The target was a leucine-rich repeat-containing protein from Legionella pneumophila, possibly a single domain of it.

Target sequence: MITTEILNIKNELIKRINTCSTQSDSRLDLSSLDLDRLSIDGLIETMQKIPKSVTTLNLSDNGLYQLGTEHLAAALTRLPKASPRLI

Starting nanobody: QVQLQESGGGLVQAGGSLRLSCAASGSSIRNAVVGWYRQAPGKQREFVAISGTVGTDYAGSVKGRFTISRDNAKNTVYLQMNSLEPEDTAVYYCNVFQKKRDYWGQGTQVTVSA

All the structures and effects described here came from computation, and none was measured in an experiment.

The first candidate, T53H/V54L, gave a predicted loss against the starting nanobody. Both swaps enlarged side chains in CDR2 (numbering simply runs along each chain). Neither the start nor this variant could be placed reliably on the target, so there were no contacts to explain the loss, and the start remained the incumbent.

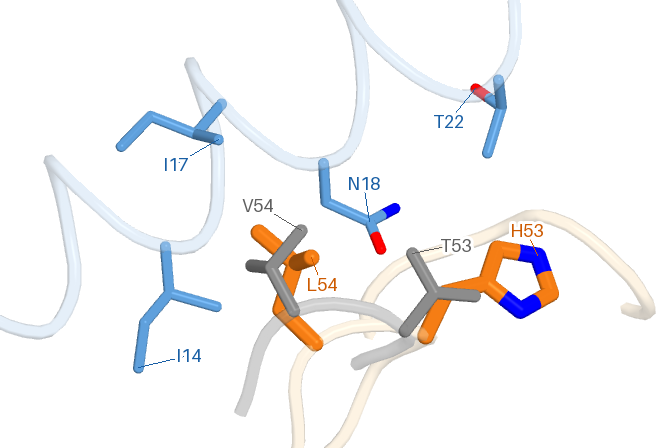
T53H/V54L is shown near target Ile14, Ile17, Asn18 and Thr22, with old side chains in gray, new ones in orange and target residues in blue. Dashes in these pictures mark polar contacts in a single prediction; the description keeps to bonds found in a majority of the models.

With T53N alone, predicted binding was essentially unchanged. The new Asn53 was modelled with a backbone hydrogen bond to Asn18, in a helix of the target. That contact brought no clear advantage, and the swap was not kept.

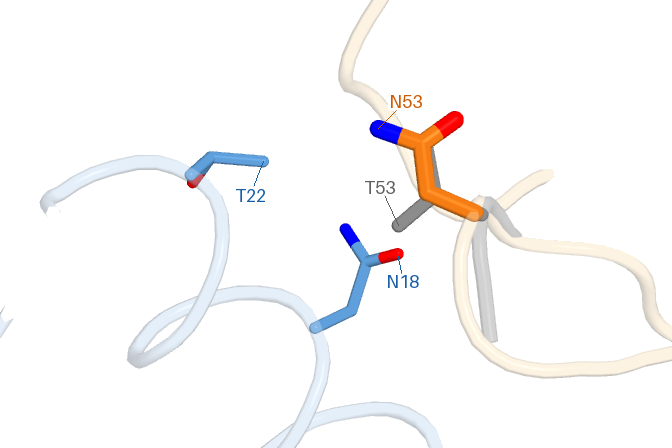
T53N is shown with target Asn18 and Thr22.

Y58I/F97D underperformed the incumbent in silico. It removed aromatic rings from both CDR2 and CDR3, putting a branched hydrocarbon in place of one and a negative charge in place of the other. With no trustworthy placement before or after, neither swap could be singled out.

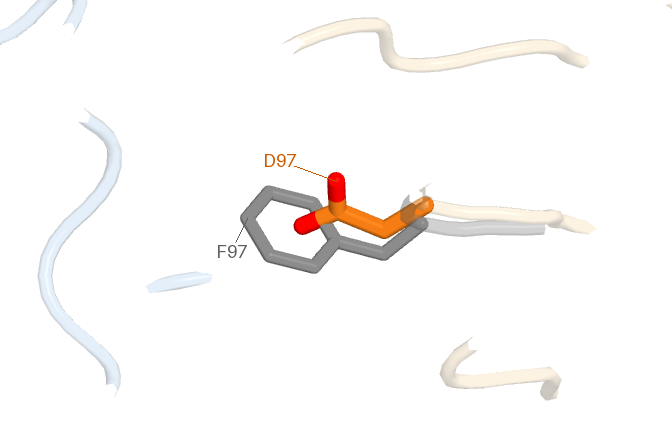
F97D is shown with the old binder laid onto the new pose and no target residue close enough to draw.

F97P was predicted to be harmful. Proline removed the aromatic ring and would also constrain the backbone at the start of CDR3. Either might have mattered, but the complex was too uncertain to say.

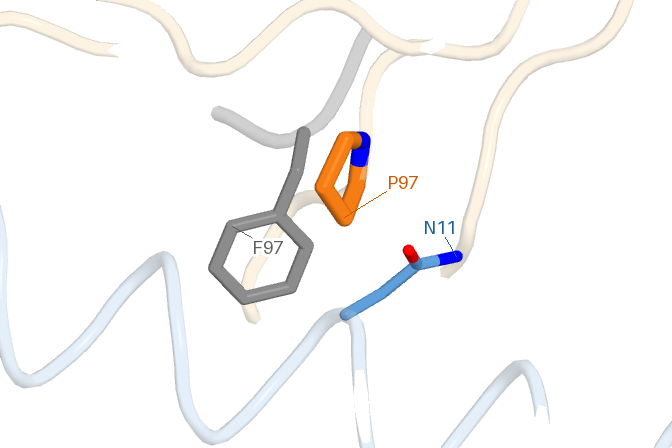
F97P is shown near target Asn11, with the old binder laid onto the new pose.

Next came V33D/V54I, and predicted binding was reduced. A small hydrophobic residue in CDR1 became an acid, while its counterpart in CDR2 grew by one carbon. The nanobody still had no well-defined site, leaving the cause open.

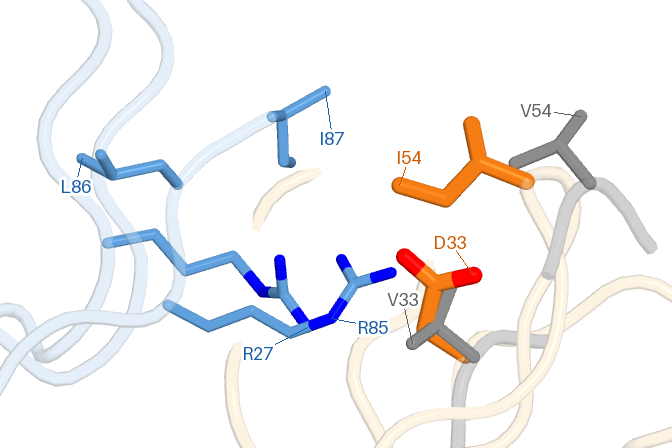
V33D/V54I is shown near target Arg27, Arg85, Leu86 and Ile87, with the old binder laid onto the new pose.

G52F also produced a predicted loss. Exchanging glycine for a bulky ring could have crowded or stiffened CDR2, although no dependable contacts were available to support that idea. The starting sequence stayed in place.

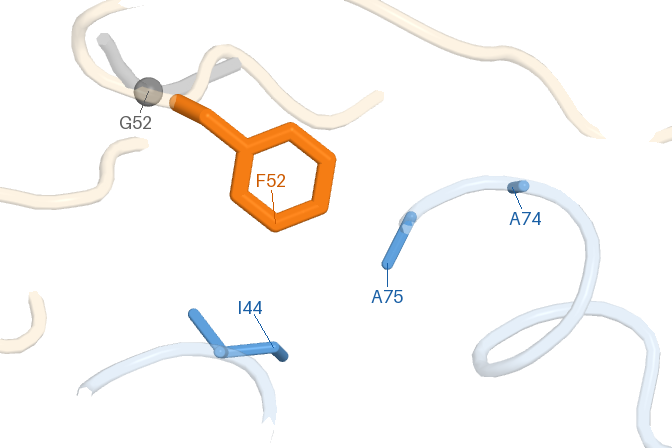
G52F is shown near target Ile44, Ala74 and Ala75, with the old binder laid onto the new pose.

K100Y brought a large predicted gain and became the incumbent. With lysine at this CDR3 position the complex had been undefined, and with tyrosine it settled into a clear arrangement. Tyr100 lay against the target's helical Arg16, Thr19 and Cys20, and formed hydrogen bonds to the backbone of Cys20 and to Asp25 in the adjoining loop. Tyrosine plausibly suited this spot because it offers a flat, rigid surface with a polar tip, whereas lysine is flexible and would bring a positive charge near the target's Arg16.

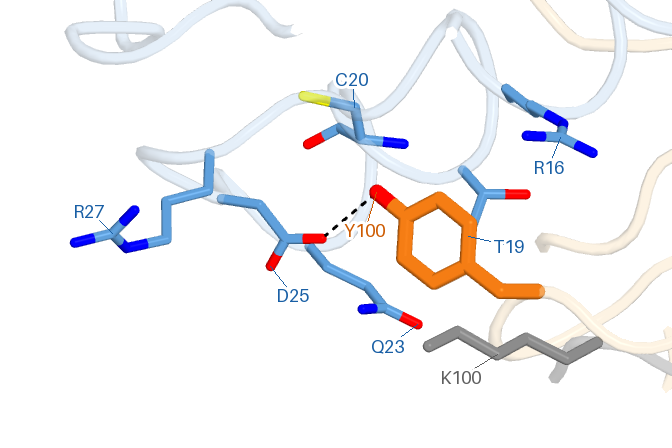
K100Y is shown with target Arg16, Thr19, Cys20, Gln23, Asp25 and Arg27.

T53S/Y100E fell far short of the new incumbent in silico. The binder's Thr53 had been hydrogen bonding to target Asn18 and resting against Thr22, while Tyr100 held the other side of the site. After the swaps, the complex could no longer be modelled reliably. Glutamate lacks the ring and could be repelled by target Asp25, making it the likelier cause, but the two changes were not separated.

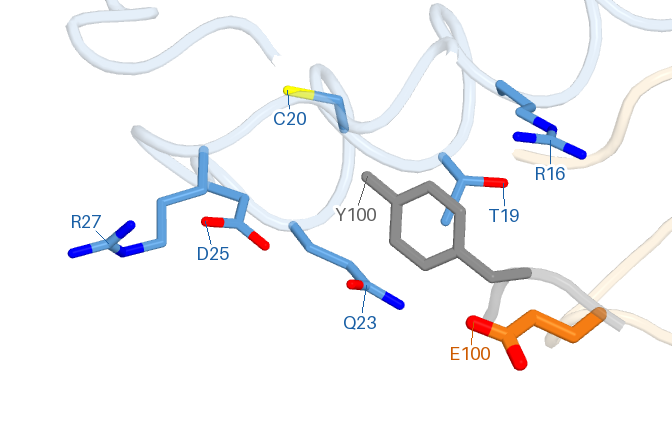
Y100E is shown with target Arg16, Thr19, Cys20, Gln23, Asp25 and Arg27.

D102S reduced predicted binding. In CDR3, Asp102 had formed a salt bridge with target Lys15, despite sitting near the like charge of target Glu12. Serine only grazed Lys15. The binder's Phe97 also lost its packing with Arg16, and Tyr100 with Arg16 and Cys20, although Val54 gained contact with target Ile14 and Ile17. The salt bridge was apparently worth more than relief from the nearby repulsion, so aspartate stayed.

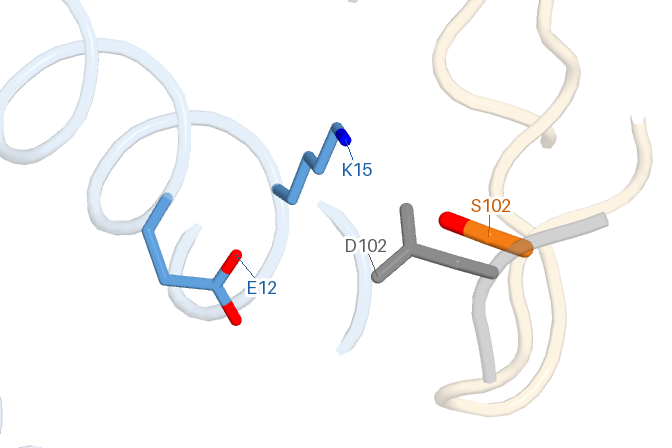
D102S is shown with target Glu12 and Lys15.

For N31G/F97W, the predicted loss was large. In CDR1, Asn31 had leaned on target Thr22, whereas glycine made a backbone hydrogen bond to Asn18. Phe97 had covered target Lys15, Arg16 and Thr19, but tryptophan stayed packed against Lys15 only and hydrogen bonded to Thr19.

Elsewhere, the binder's Asn95 lost its hydrogen bond to Lys15, and Tyr100 lost both its contact with Arg16 and its bond to the Cys20 backbone. New packing of Val54 against target Ile14 and Ile17 did not compensate. The larger ring may have displaced CDR3, though the glycine could also have contributed.

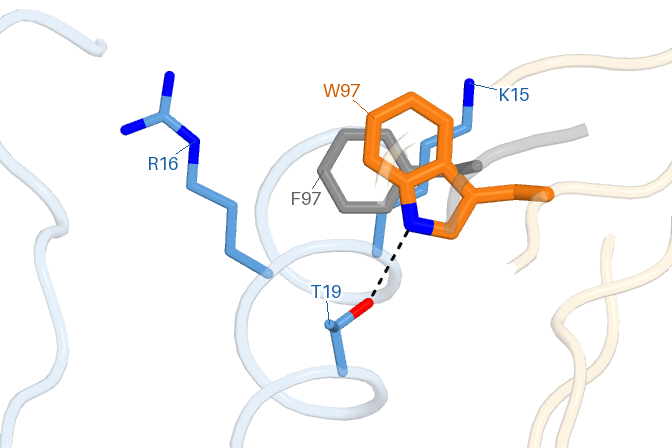
F97W is shown with target Lys15, Arg16 and Thr19.

K99T/Y100Q was predicted to be very harmful. The binder's Lys99 had only brushed target Thr19 and Gln23, so the substantial contacts at stake belonged to Tyr100. Glutamine can form hydrogen bonds but has no aromatic face, which may explain why the pose became uncertain. A contribution from Thr99 could not be excluded.

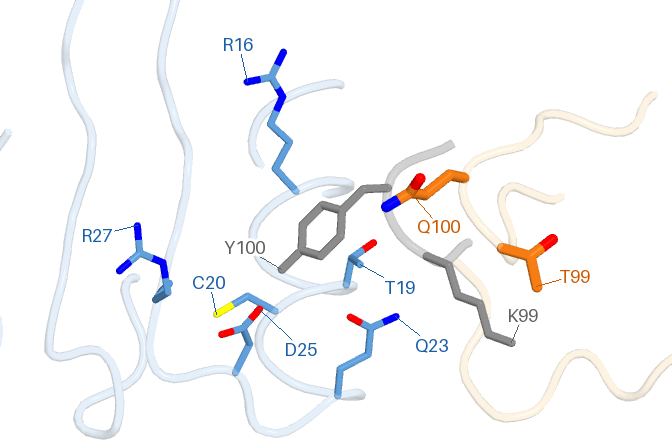
K99T/Y100Q is shown with target Arg16, Thr19, Cys20, Gln23, Asp25 and Arg27.

Y100F sharply reduced predicted binding. This single swap kept the ring and removed just the hydroxyl, yet the defined complex disappeared. The natural inference was that the hydroxyl's hydrogen bonds to target Asp25 and the Cys20 backbone were central, and that hydrophobic contact alone could not hold this part of CDR3.

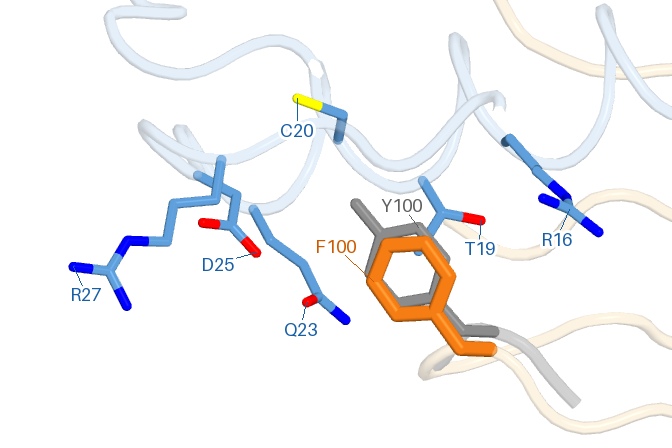
Y100F is shown with target Arg16, Thr19, Cys20, Gln23, Asp25 and Arg27.

V54F/F97Y outperformed the incumbent in silico and replaced it. Val54 had scarcely reached target Ile14 and Asn18, whereas phenylalanine settled against both. Tyr97 kept the contacts with target Lys15 and Arg16 but gave up Thr19, and Tyr100 lost its packing with Cys20 while retaining its hydrogen bonds. Better coverage of the helix by Phe54 was a reasonable explanation, but neither swap was tested alone, and both were carried forward.

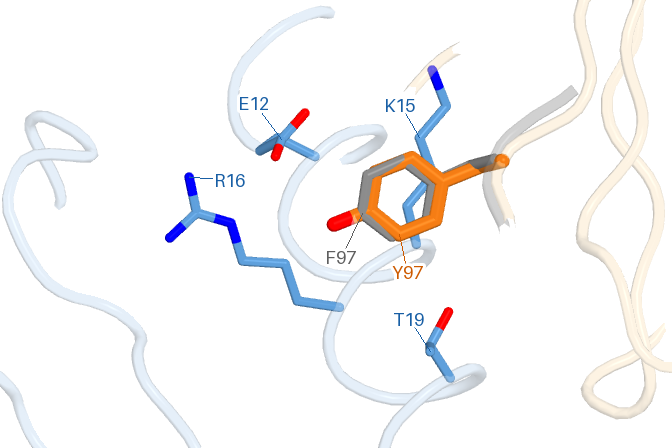
F97Y is shown with target Glu12, Lys15, Arg16 and Thr19.

I50M/Y100A led to a heavy predicted loss. Ile50 in CDR2 had rested against target Asn11 and Lys15, and Tyr100 had supplied contact with Thr19 along with its hydrogen bonds. The variant had no credible placement. Alanine removed both ring and hydroxyl, which was probably sufficient, so little could be learned about methionine at position 50.

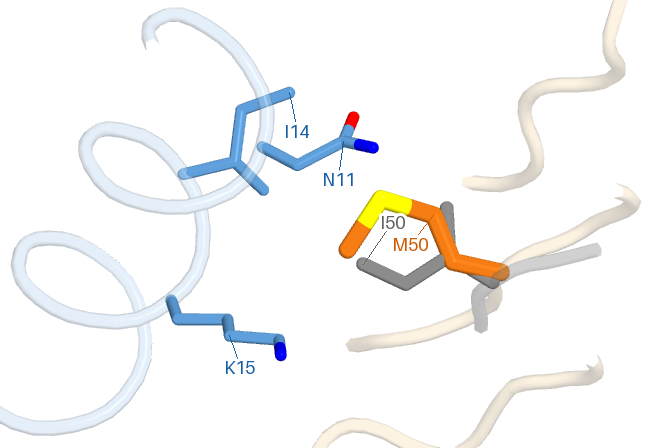
I50M is shown with target Asn11, Ile14 and Lys15.

Predicted binding was also greatly reduced by Y97F/Y100N. The binder's contacts from Tyr97 to target Lys15 and Arg16 could no longer be resolved, nor could the rest of the interface. Since phenylalanine at 97 had supported a defined complex earlier, suspicion fell on Asn100, which is polar but probably too short to span the tyrosine's site.

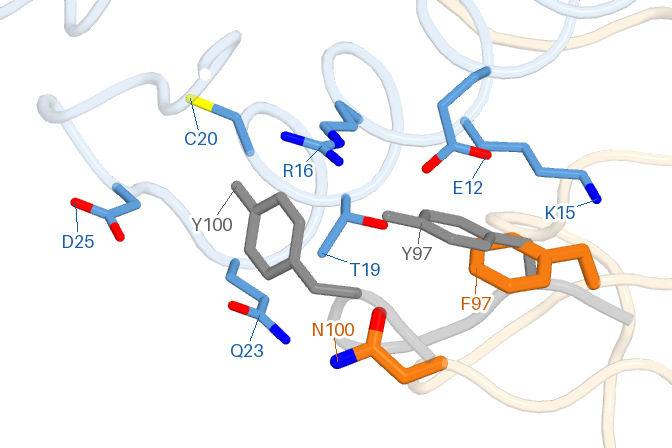
Y97F/Y100N is shown with target residues including Lys15, Arg16, Thr19, Cys20 and Asp25.

K99N/Y100N underperformed by a wide margin in silico. The binder gave up the light touch of Lys99 on target Thr19 and Gln23, along with Tyr100's bonds to Cys20 and Asp25, and its position again became uncertain. Asn100 had now accompanied the same result with different partner swaps, strengthening the case that losing tyrosine was responsible.

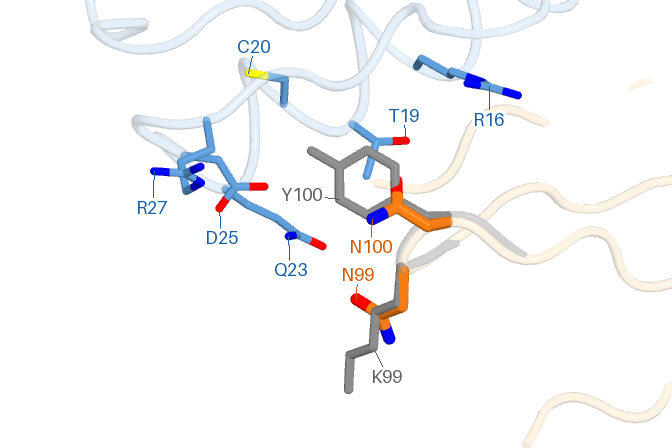
K99N/Y100N is shown with target residues including Thr19, Cys20, Gln23 and Asp25, with the variant laid onto the earlier design's pose.

G52S/T53N improved predicted binding and became the incumbent. Gly52 had made marginal contact with target Asn18, and serine made similarly faint contact with both Ile14 and Asn18. Thr53 had hydrogen bonded to Asn18, while Asn53 bonded to it through the backbone and also nestled against it. The binder's Asn31 gained a backbone hydrogen bond to the same residue, and Ile50 lost contact with target Lys15.

A closer fit around Asn18 may have accounted for the gain. T53N had been predicted to be harmless, but no more, in the starting sequence, so the benefit could have come from Ser52, from the pair, or from the swaps already in place.

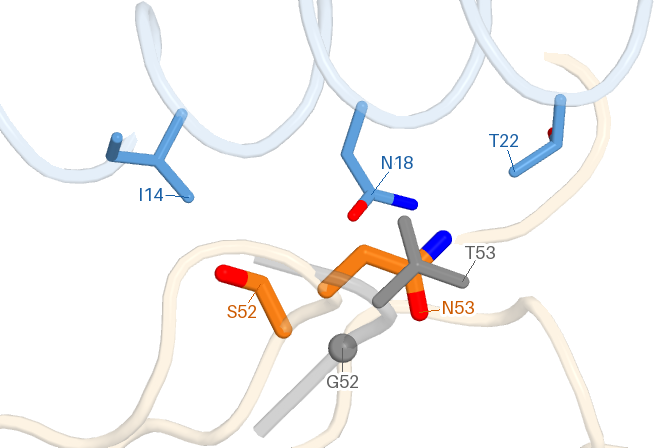
G52S/T53N is shown with target Ile14, Asn18 and Thr22.

That candidate was the best overall. It carried G52S/T53N/V54F/F97Y/K100Y, had a confidently modelled interface, and far outperformed the start in silico.

Final nanobody: QVQLQESGGGLVQAGGSLRLSCAASGSSIRNAVVGWYRQAPGKQREFVAISSNFGTDYAGSVKGRFTISRDNAKNTVYLQMNSLEPEDTAVYYCNVYQKYRDYWGQGTQVTVSA

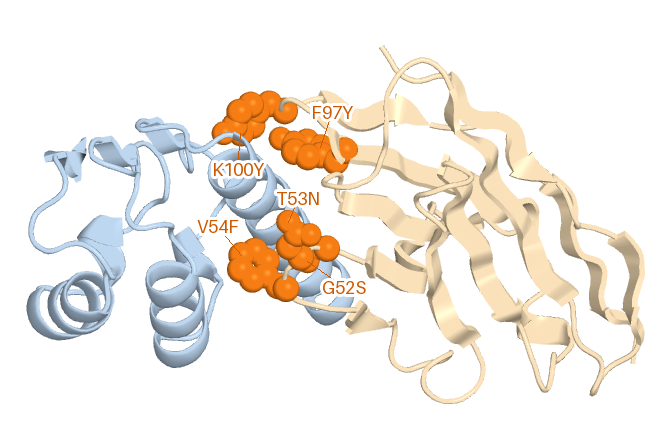
The whole final complex is shown with the target in pale blue, the binder in pale orange and the side chains that differ from the start as orange spheres.

Taken together, the predictions favored a binder that covered the target's helical face from Leu7 to Thr22 and reached Asp25 in the following loop. The clearest preference was for tyrosine at binder position 100, with its ring against target Arg16, Thr19 and Cys20 and its hydroxyl available to Asp25 and the Cys20 backbone. Around target Lys15, they favored an acid at 102 for the salt bridge and phenylalanine or tyrosine at 97, supported by a hydrogen bond from the binder's Asn95.

In CDR2, the favored combination was a small serine at 52, asparagine at 53 against target Asn18, and phenylalanine at 54, which in the final model lay against target Ile14, Ile17, Asn18 and Lys49. The evidence for these came from paired swaps. The binder's Asn31 added contacts with Asn18 and Thr22, Val33 with Lys15 and Asn18, Ile50 with Asn11, and framework Phe47 with Leu7 and Asn11, although none of those positions was tested alone.

Above all, the predictions argued against replacing Tyr100, even with phenylalanine, and then against removing the charge at 102. Proline at 97 and phenylalanine at 52 were unfavorable in the starting sequence, while tryptophan at 97 and aspartate at 33 or 97 were suspect only as members of losing pairs.